Mutating a two-helix minibinder against a Clonostachys NUDE domain-containing protein

The starting design is an 86-residue minibinder whose two helices lie along a largely helical stretch of the target, a NUDE domain-containing protein from Clonostachys. All structures and binding effects here are computed rather than measured, and they may be mistaken.

Target sequence: MSSENFDAKWTELSKAMAKLKDQTKECREALDKTESMSDEALEAKITALKSSNEEIKNQMKLLDAEEKNIEEKYRSMVQFKFVQESISDHRDSERMEFGAKITDLGAEMEINNLLIKSLEDSRREKSGGSEAK

Starting design: SPDKEEIRRKFKEVLDANEKYQDVLESIMESLRKAHEAVSSSSDSDSEEEIEELVELIDEILDLLYELRQKFRQQIYDLLKEWEKA

Backbone model:
């Protein structure tokens, strides 16, 4: 019981740490590569990041809609008093899972926006010099 | 641009600090795992109470991870604003 709770919490912590490490590594690799990239490679990366952000926005909309469906599902069940605590625990677990997914997607989008900005500014410096005579 | 190169350097410093903090948290996690193994191998009746204390420490570490993610976002946002001014 206490050891099972530890194992579940340990798994949650390990996943959160691994995710943060992966995001940090991706950000560092992108920043390290920005100065050596050709204009064509910069444009391709920017386009890919913008496409990824649109996909993330769609996933967040689907998760928000699913969270609302879950709330309505459990609202209709709560009228049976003797199951309220079991239903509440299950609802809370599903809500926490969706909340964590939305937070992770939001963090990924913020990192993508940073990279897009850095790449666009790097491209402007290479191109804007010829315009700014 | 010298200003943008300096801001790029600051981005790398933020990443370095974030990675060092992750290393500290990983070291704490390793110590916590070892403590759980030691407590779980004991047949003492106090072991369940000790395991519950370890779970509370995990919750504290999860809170620190959330704070780290928020601080990372704020630092990146601030550097983006400096980048736009340069």
């Amino acid at each position: 019981m206490s050891s099972e709770n530890f194992d579940a919490k340990w798994t949650e912590l390990s996943k959160a740490m691994a995710k943060l490490k992966d995001q940090t590594k991706e950000c560092r690799e992108a920043l390290d590569k920005t100065e050596s990239m050709s204009d064509e490679a910069l444009e391709a990366k920017i386009t890919a990041l913008k496409s990824s952000n649109e996909e993330i926005k769609n996933q967040m909309k689907l998760l928000d809609a699913e969270e609302k469906n879950i709330e309505e599902k459990y609202r209709s069940m709560v009228q049976f008093k003797f199951v309220q605590e079991s239903i509440s625990d299950h609802r809370d677990s599903e809500r926490m899972e969706f909340g964590a997914k939305i937070t992770d997607l939001g963090a990924e989008m913020e990192i993508n926006n940073l990279l897009i900005k850095s790449l666009e500014d790097s491209r402007r410096e290479k191109s804007g010099g010829s315009e700014a005579k | 641009s010298p200003d943008k190169e300096e801001i790029r350097r600051k981005f790398k410093e933020v990443l370095d600090a974030n990675e060092k903090y992750q290393d500290v948290l990983e070291s704490i996690m390793e110590s916590l795992r070892k403590a759980h193994e030691a407590v779980s191998s004991s047949s003492d009746s106090d072991s369940e109470e000790e395991i519950e204390e370890l779970v509370e420490l995990i919750d504290e570490i999860l809170d620190l991870l959330y704070e780290l993610r928020q601080k990372f976002r704020q630092q990146i946002y601030d550097l983006l604003k400096e980048w736009e001014k340069a």

Binder M29, L32, I58, L62 and L65 cover a hydrophobic strip formed by target F6, W10, L13 and M17. The binder's first helix continues past target T24 to L31, with salt bridges to target K21, R28, D32 and E35. Its second helix reaches another part of the target, around E110 and L114. This design is the initial running best.

Variant 1. Upon L15→Y and Q22→R, the complex is predicted to form less readily. Binder L15 lies against target C27 and R28, while Q22 rests on target M17, L20 and K21 and hydrogen-bonds to T24. The variant has no reliable placement, so its contacts are unknown. Tyrosine may be too bulky, or arginine may be repelled by target K21. Neither mutation is kept.

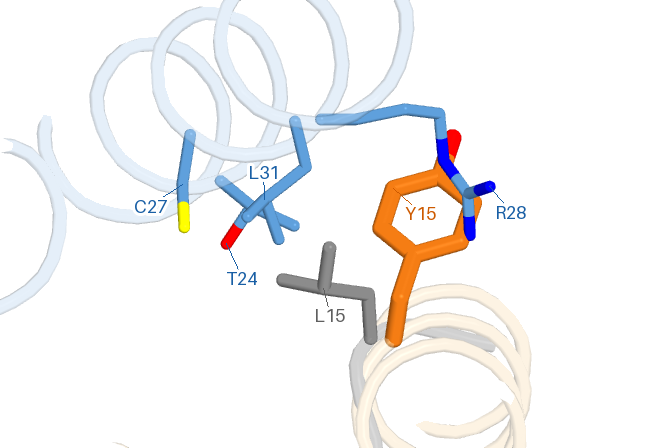
L15→Y laid onto the earlier pose near target T24, C27, R28 and L31, with the old side chain gray, the new one orange and target residues blue. Each close-up shows one of several predicted models, with close polar atoms joined by dashes; the text goes by what most predictions agree on, which may be fewer bonds.

Variant 2. Introducing L65→R into the binder lowers its predicted affinity. The leucine, on the second helix, touches target L13 and M17, and with arginine the model cannot settle on a pose. A charge is probably costly to bury against these nonpolar side chains, and L65 stays.

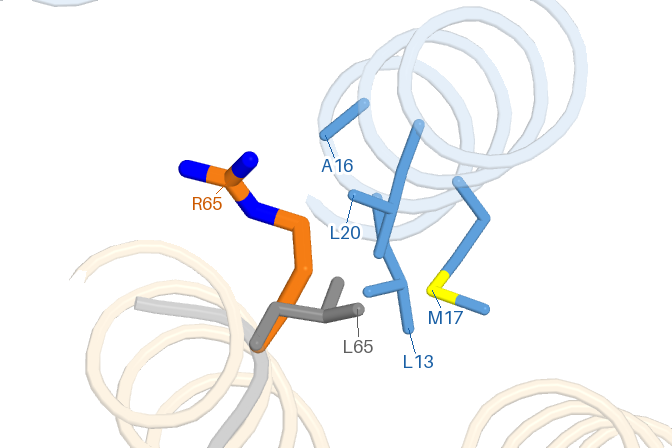
L65→R beside target L13, A16, M17 and L20.

Variant 3. K12→E with N18→L, compared with the running best, produces looser modeled binding. Binder K12 forms a salt bridge with target D32, and N18 only grazes target L20 and T24. No dependable pose emerges. Turning an attractive charge pair into a repulsive one is a plausible cause, though the leucine may contribute. Both are dropped.

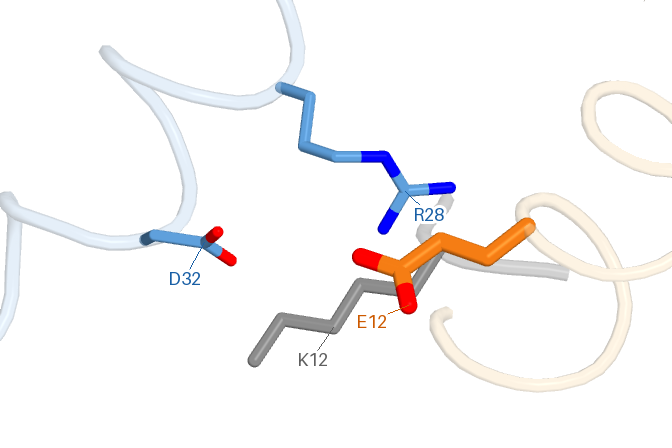
K12→E laid onto the earlier pose, near target R28 and D32.

Variant 4. The mutations modeled here are L32→I and L68→T, and they appear to leave binding about the same. Binder I32 meets target F6 and W10 as leucine does, but the shorter T68 nearly loses target L20. The pose moves, and the salt bridge from binder K12 to target D32 is among the contacts lost. The interface seems to absorb these changes without benefit, so the running best stands.

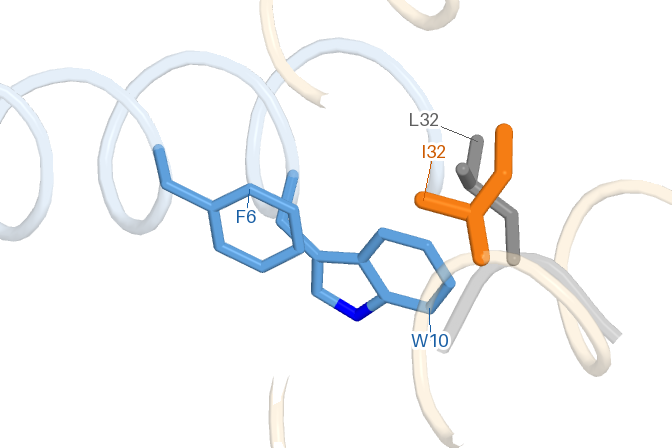
L32→I next to target F6 and W10.

Variant 5. With E26→I and L32→A, the prediction is a binder on par with the running best. Binder I26 still lies on target M17 and K21 but cannot form glutamate's salt bridge to K21. A32 leaves target W10 and only brushes F6. As the binder resettles, its V55 reaches target K9. Neither the bridge nor a large side chain at 32 looks essential, but the variant is not adopted.

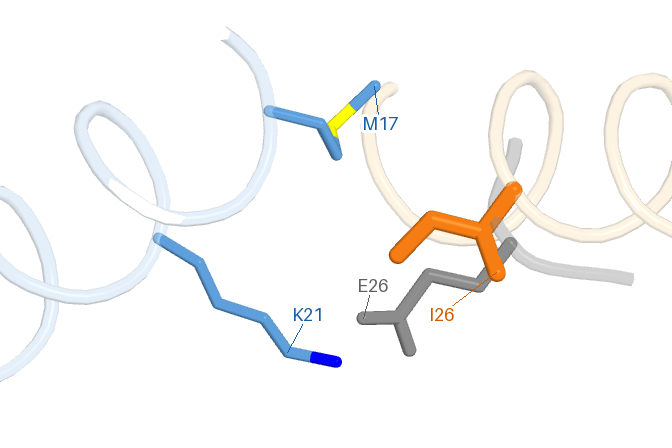
E26→I beside target M17 and K21.

Variant 6. Upon L54→F and F72→A, the complex is expected to form about as readily. Binder L54 touches target F6, whereas F54 meets target M77 and F82 in an altered pose. Binder position 72 goes from no steady contact to a faint one with target L20. Binder K4 gains a salt bridge to target D39, while contacts with target S2, S3 and N5 are lost. These trades may cancel, and neither mutation is kept.

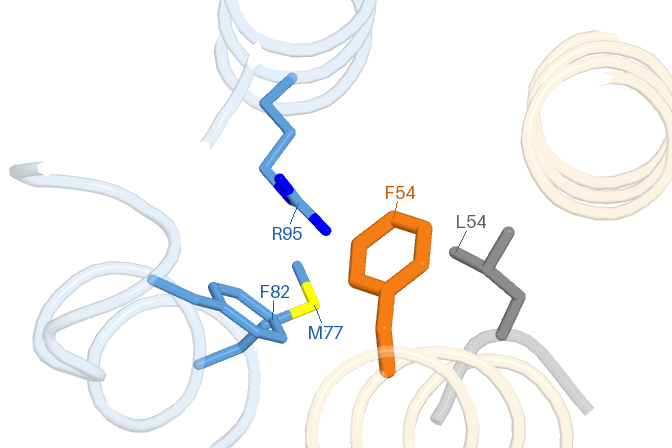
L54→F with the old binder laid onto the new pose, near target M77, F82 and R95.

Variant 7. Introducing S1→F and L80→V keeps predicted affinity roughly where it is. Binder position 1, in a loop, has no lasting contact with either side chain. Binder L80 rests on target L114, while the smaller valine only skims N113 and L114 in a shifted pose. Thinning this contact seems to cost little, and the running best is unchanged.

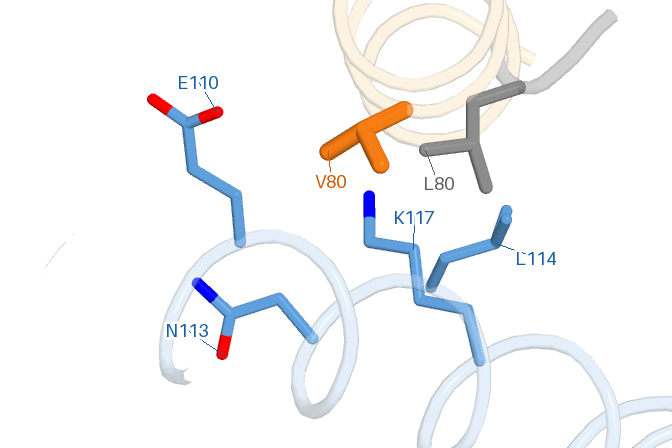
L80→V near target E110, N113, L114 and K117.

Variant 8. E19→Y, compared with the running best, produces equivalent computed binding. Binder E19, on the first helix, touches target T24 and forms a salt bridge with R28. Tyrosine keeps the former contact and gives up the latter, and the pose moves. The bridge thus seems dispensable in this design, but tyrosine offers no gain and is set aside.

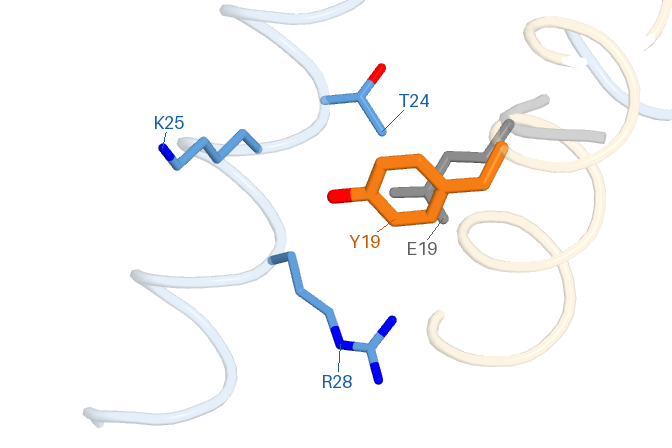
E19→Y with the old binder laid onto the new pose, beside target T24, K25 and R28.

Variant 9. The model for I58→P suggests that binding is largely unaffected. Binder I58 sits among target F6, K9, W10 and L13, and proline retains only F6 and K9. The pose adjusts, with binder R8 gaining a hydrogen bond to target S118 and binder F11 reaching target C27. Proline usually disrupts a helix, so this tolerance deserves caution. I58 stays.

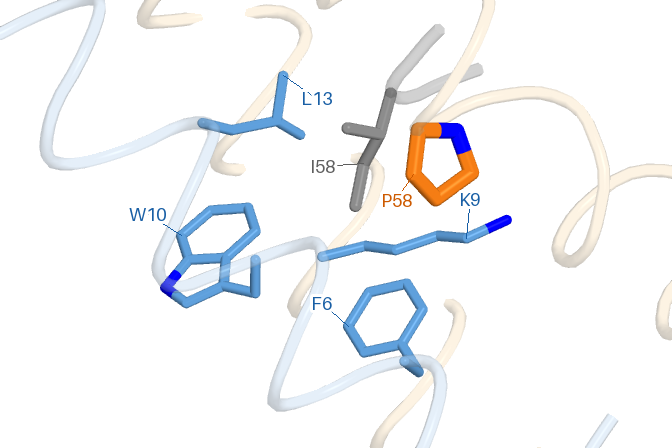
I58→P among target F6, K9, W10 and L13.

Variant 10. With E19→K, the binder is predicted to be tighter than the running best. The local contacts do not explain this, since lysine loses the salt bridge to target R28 and hardly reaches T24. The benefit may come from the changed pose, in which binder R8 hydrogen-bonds to target S118, binder E48 hydrogen-bonds to target S2, and binder R69 lies against target D104. This variant becomes the running best.

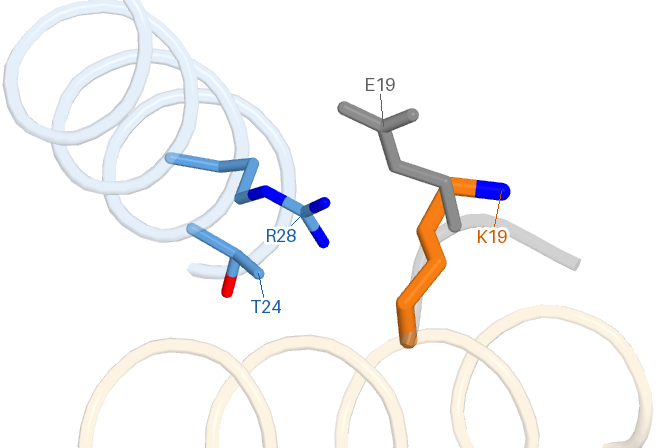
E19→K near target T24 and R28.

Variant 11. Upon E26→R, the complex is predicted to form far less readily. Binder E26 lies against target K21 and pairs with its charge, and the arginine variant has no trustworthy pose. Since neutral isoleucine is tolerated here in variant 5, the likelier problem is a positive charge facing lysine, rather than the missing bridge. E26 stays.

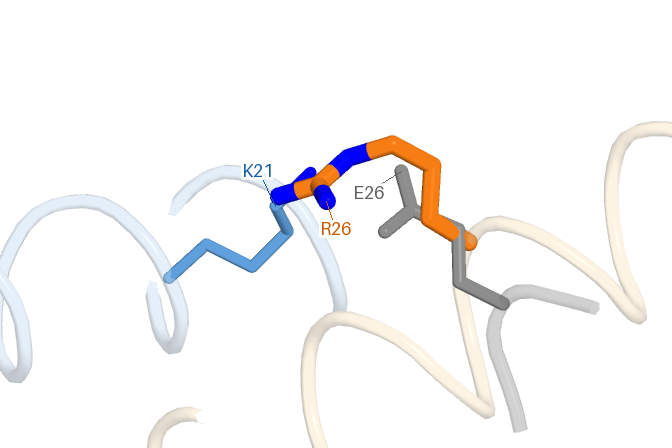
E26→R laid onto the earlier pose beside target K21.

Variant 12. Introducing Q22→I and I76→H sharply lowers predicted affinity. Binder Q22 hydrogen-bonds to target T24 and contacts M17, L20 and K21, while binder I76 nestles against target E110, I111 and L114. The variant cannot be placed with confidence. Isoleucine cannot make glutamine's hydrogen bond, and histidine brings a polar ring to a mostly nonpolar patch. Either could be responsible, and both are discarded.

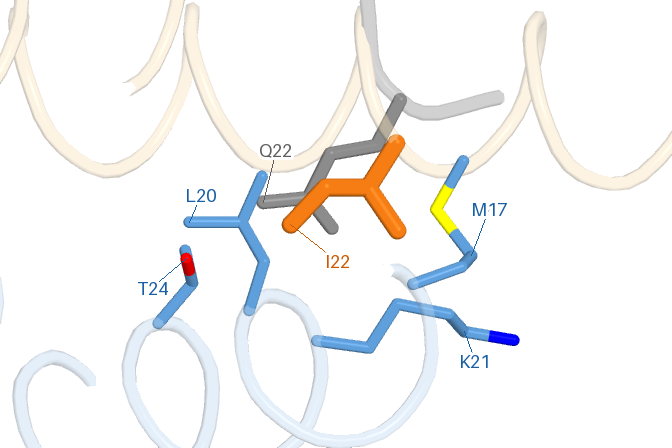
Q22→I laid onto the earlier pose near target M17, L20, K21 and T24.

Variant 13. I51→V with I76→H, compared with the running best, produces much looser modeled binding. Binder I51 touches target S2, and I76 occupies the patch around target I111 and L114. Again no clear pose is found. Valine is a mild change, and histidine is shared with variant 12, so suspicion falls on H76, although it is never tested alone. Neither mutation is kept.

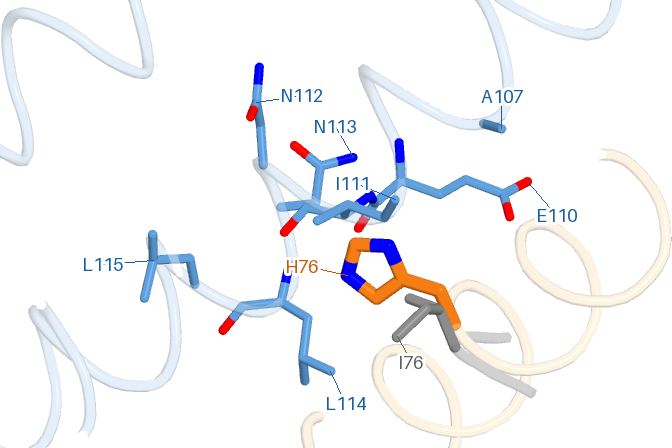
I76→H laid onto the earlier pose among target A107 and E110 through L115.

Variant 14. Modeled next is I58→T, which appears to leave binding essentially unchanged. Threonine keeps isoleucine's contacts with target K9 and L13 but loses F6 and W10. Binder L32 picks up target F6, and binder R33 forms a salt bridge with target D7. As with proline, other contacts may compensate for a smaller side chain. The running best keeps I58.

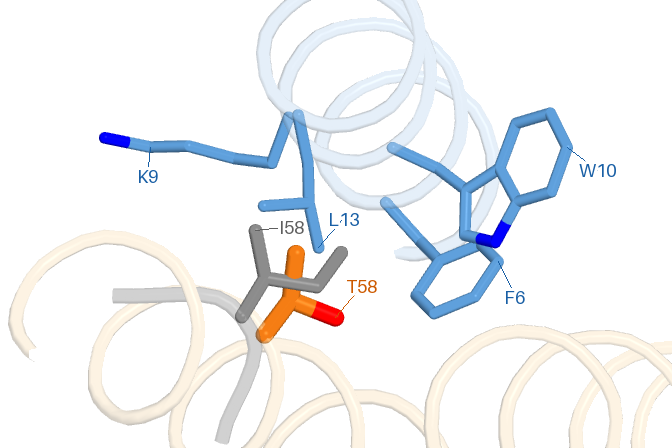
I58→T among target F6, K9, W10 and L13.

Variant 15. With R73→Q and E84→N, the binder is predicted to be far tighter than the running best. Binder R73 lies along target G106, A107 and E110, forming a salt bridge with E110. Glutamine instead hydrogen-bonds to target Q23 and touches I111, bridging two segments distant in sequence. Binder E84 has no steady contact in the running best, whereas N84 hydrogen-bonds to the backbone of target L114 and rests on K117.

Elsewhere, binder N18 and Y66 gain hydrogen bonds to target T24 and E12, respectively, while binder K4 loses a salt bridge to target D121. The neutral amides may seat the second helix better, but their separate effects are unknown. Both are carried forward in the new running best.

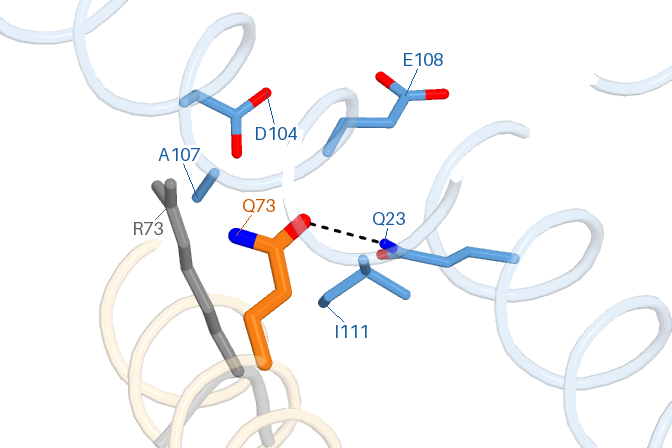
R73→Q with the old binder laid onto the new pose, near target Q23, D104, A107, E108 and I111.

Variant 16. Upon E48→D, the complex is expected to form just about as readily. Binder E48 hydrogen-bonds to target S2, which aspartate, one carbon shorter, scarcely reaches. This bond at the edge of the interface probably adds little, and E48 is retained.

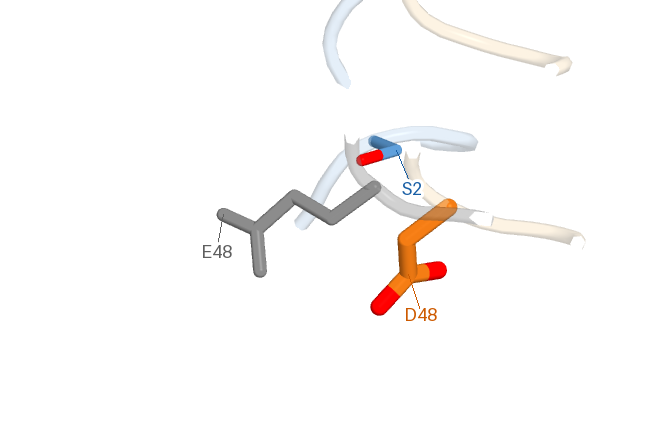
E48→D beside target S2.

Variant 17. Introducing K19→E and Y77→I raises predicted affinity. Binder K19 only grazes target R28, while the restored glutamate forms a salt bridge with it and touches T24. Binder Y77 contacts target E110 and L114, and isoleucine adds A107 and I111, suggesting a closer nonpolar fit. Binder L15 and L25 also regain target C27 and M17, respectively. Because lysine is favored over glutamate in variant 10, either I77 drives this gain or the preference at 19 depends on the surrounding design. Both mutations are kept.

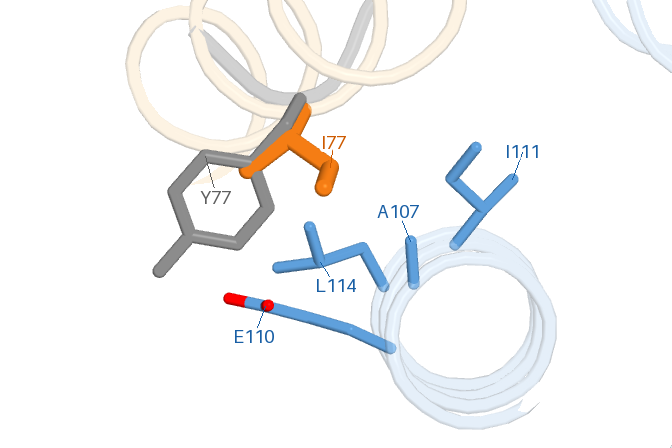
Y77→I against target A107, E110, I111 and L114.

Variant 17 is the best design overall, with a confidently modeled interface and predicted binding far stronger than the start. Its net mutations are R73→Q, Y77→I and E84→N, all on the second helix.

Final design: SPDKEEIRRKFKEVLDANEKYQDVLESIMESLRKAHEAVSSSSDSDSEEEIEELVELIDEILDLLYELRQKFQQQIIDLLKEWNKA

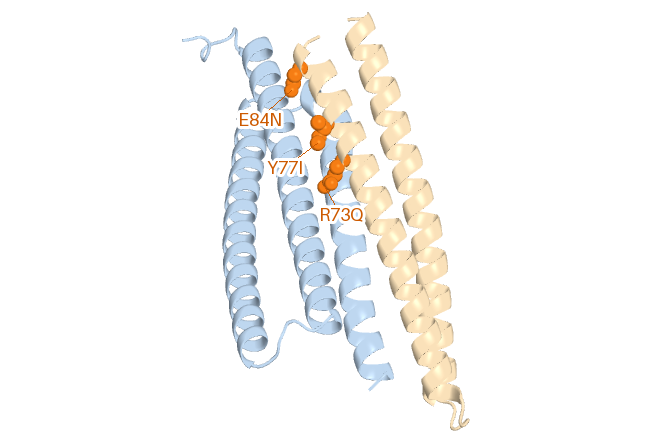
The final complex, with the target pale blue, the binder pale orange and side chains that differ from the start as orange spheres.

For this target, the predictions favor nonpolar cover over two surfaces. Binder M29, L62 and L65, with their neighbors, cover the strip around target W10, L13 and M17, and binder I76, I77 and L80 cover the patch around target I111 and L114. Smaller side chains are tolerated at binder positions 32, 58, 68 and 80, without predicted gain.

Around these surfaces, the predictions favor neutral hydrogen-bonding side chains: the binder's original Q22 against target T24, and the jointly introduced Q73 and N84 against target Q23 and the L114 backbone. Individual salt bridges often prove expendable in the models, and the best charge at binder position 19 remains unsettled.

The clearest things to avoid are arginine at binder position 65, against the hydrophobic strip, and at 26, facing target K21. Histidine at binder position 76 is strongly suspect, while K12→E, N18→L, L15→Y and replacements of Q22 are disfavored only on the evidence of paired mutations.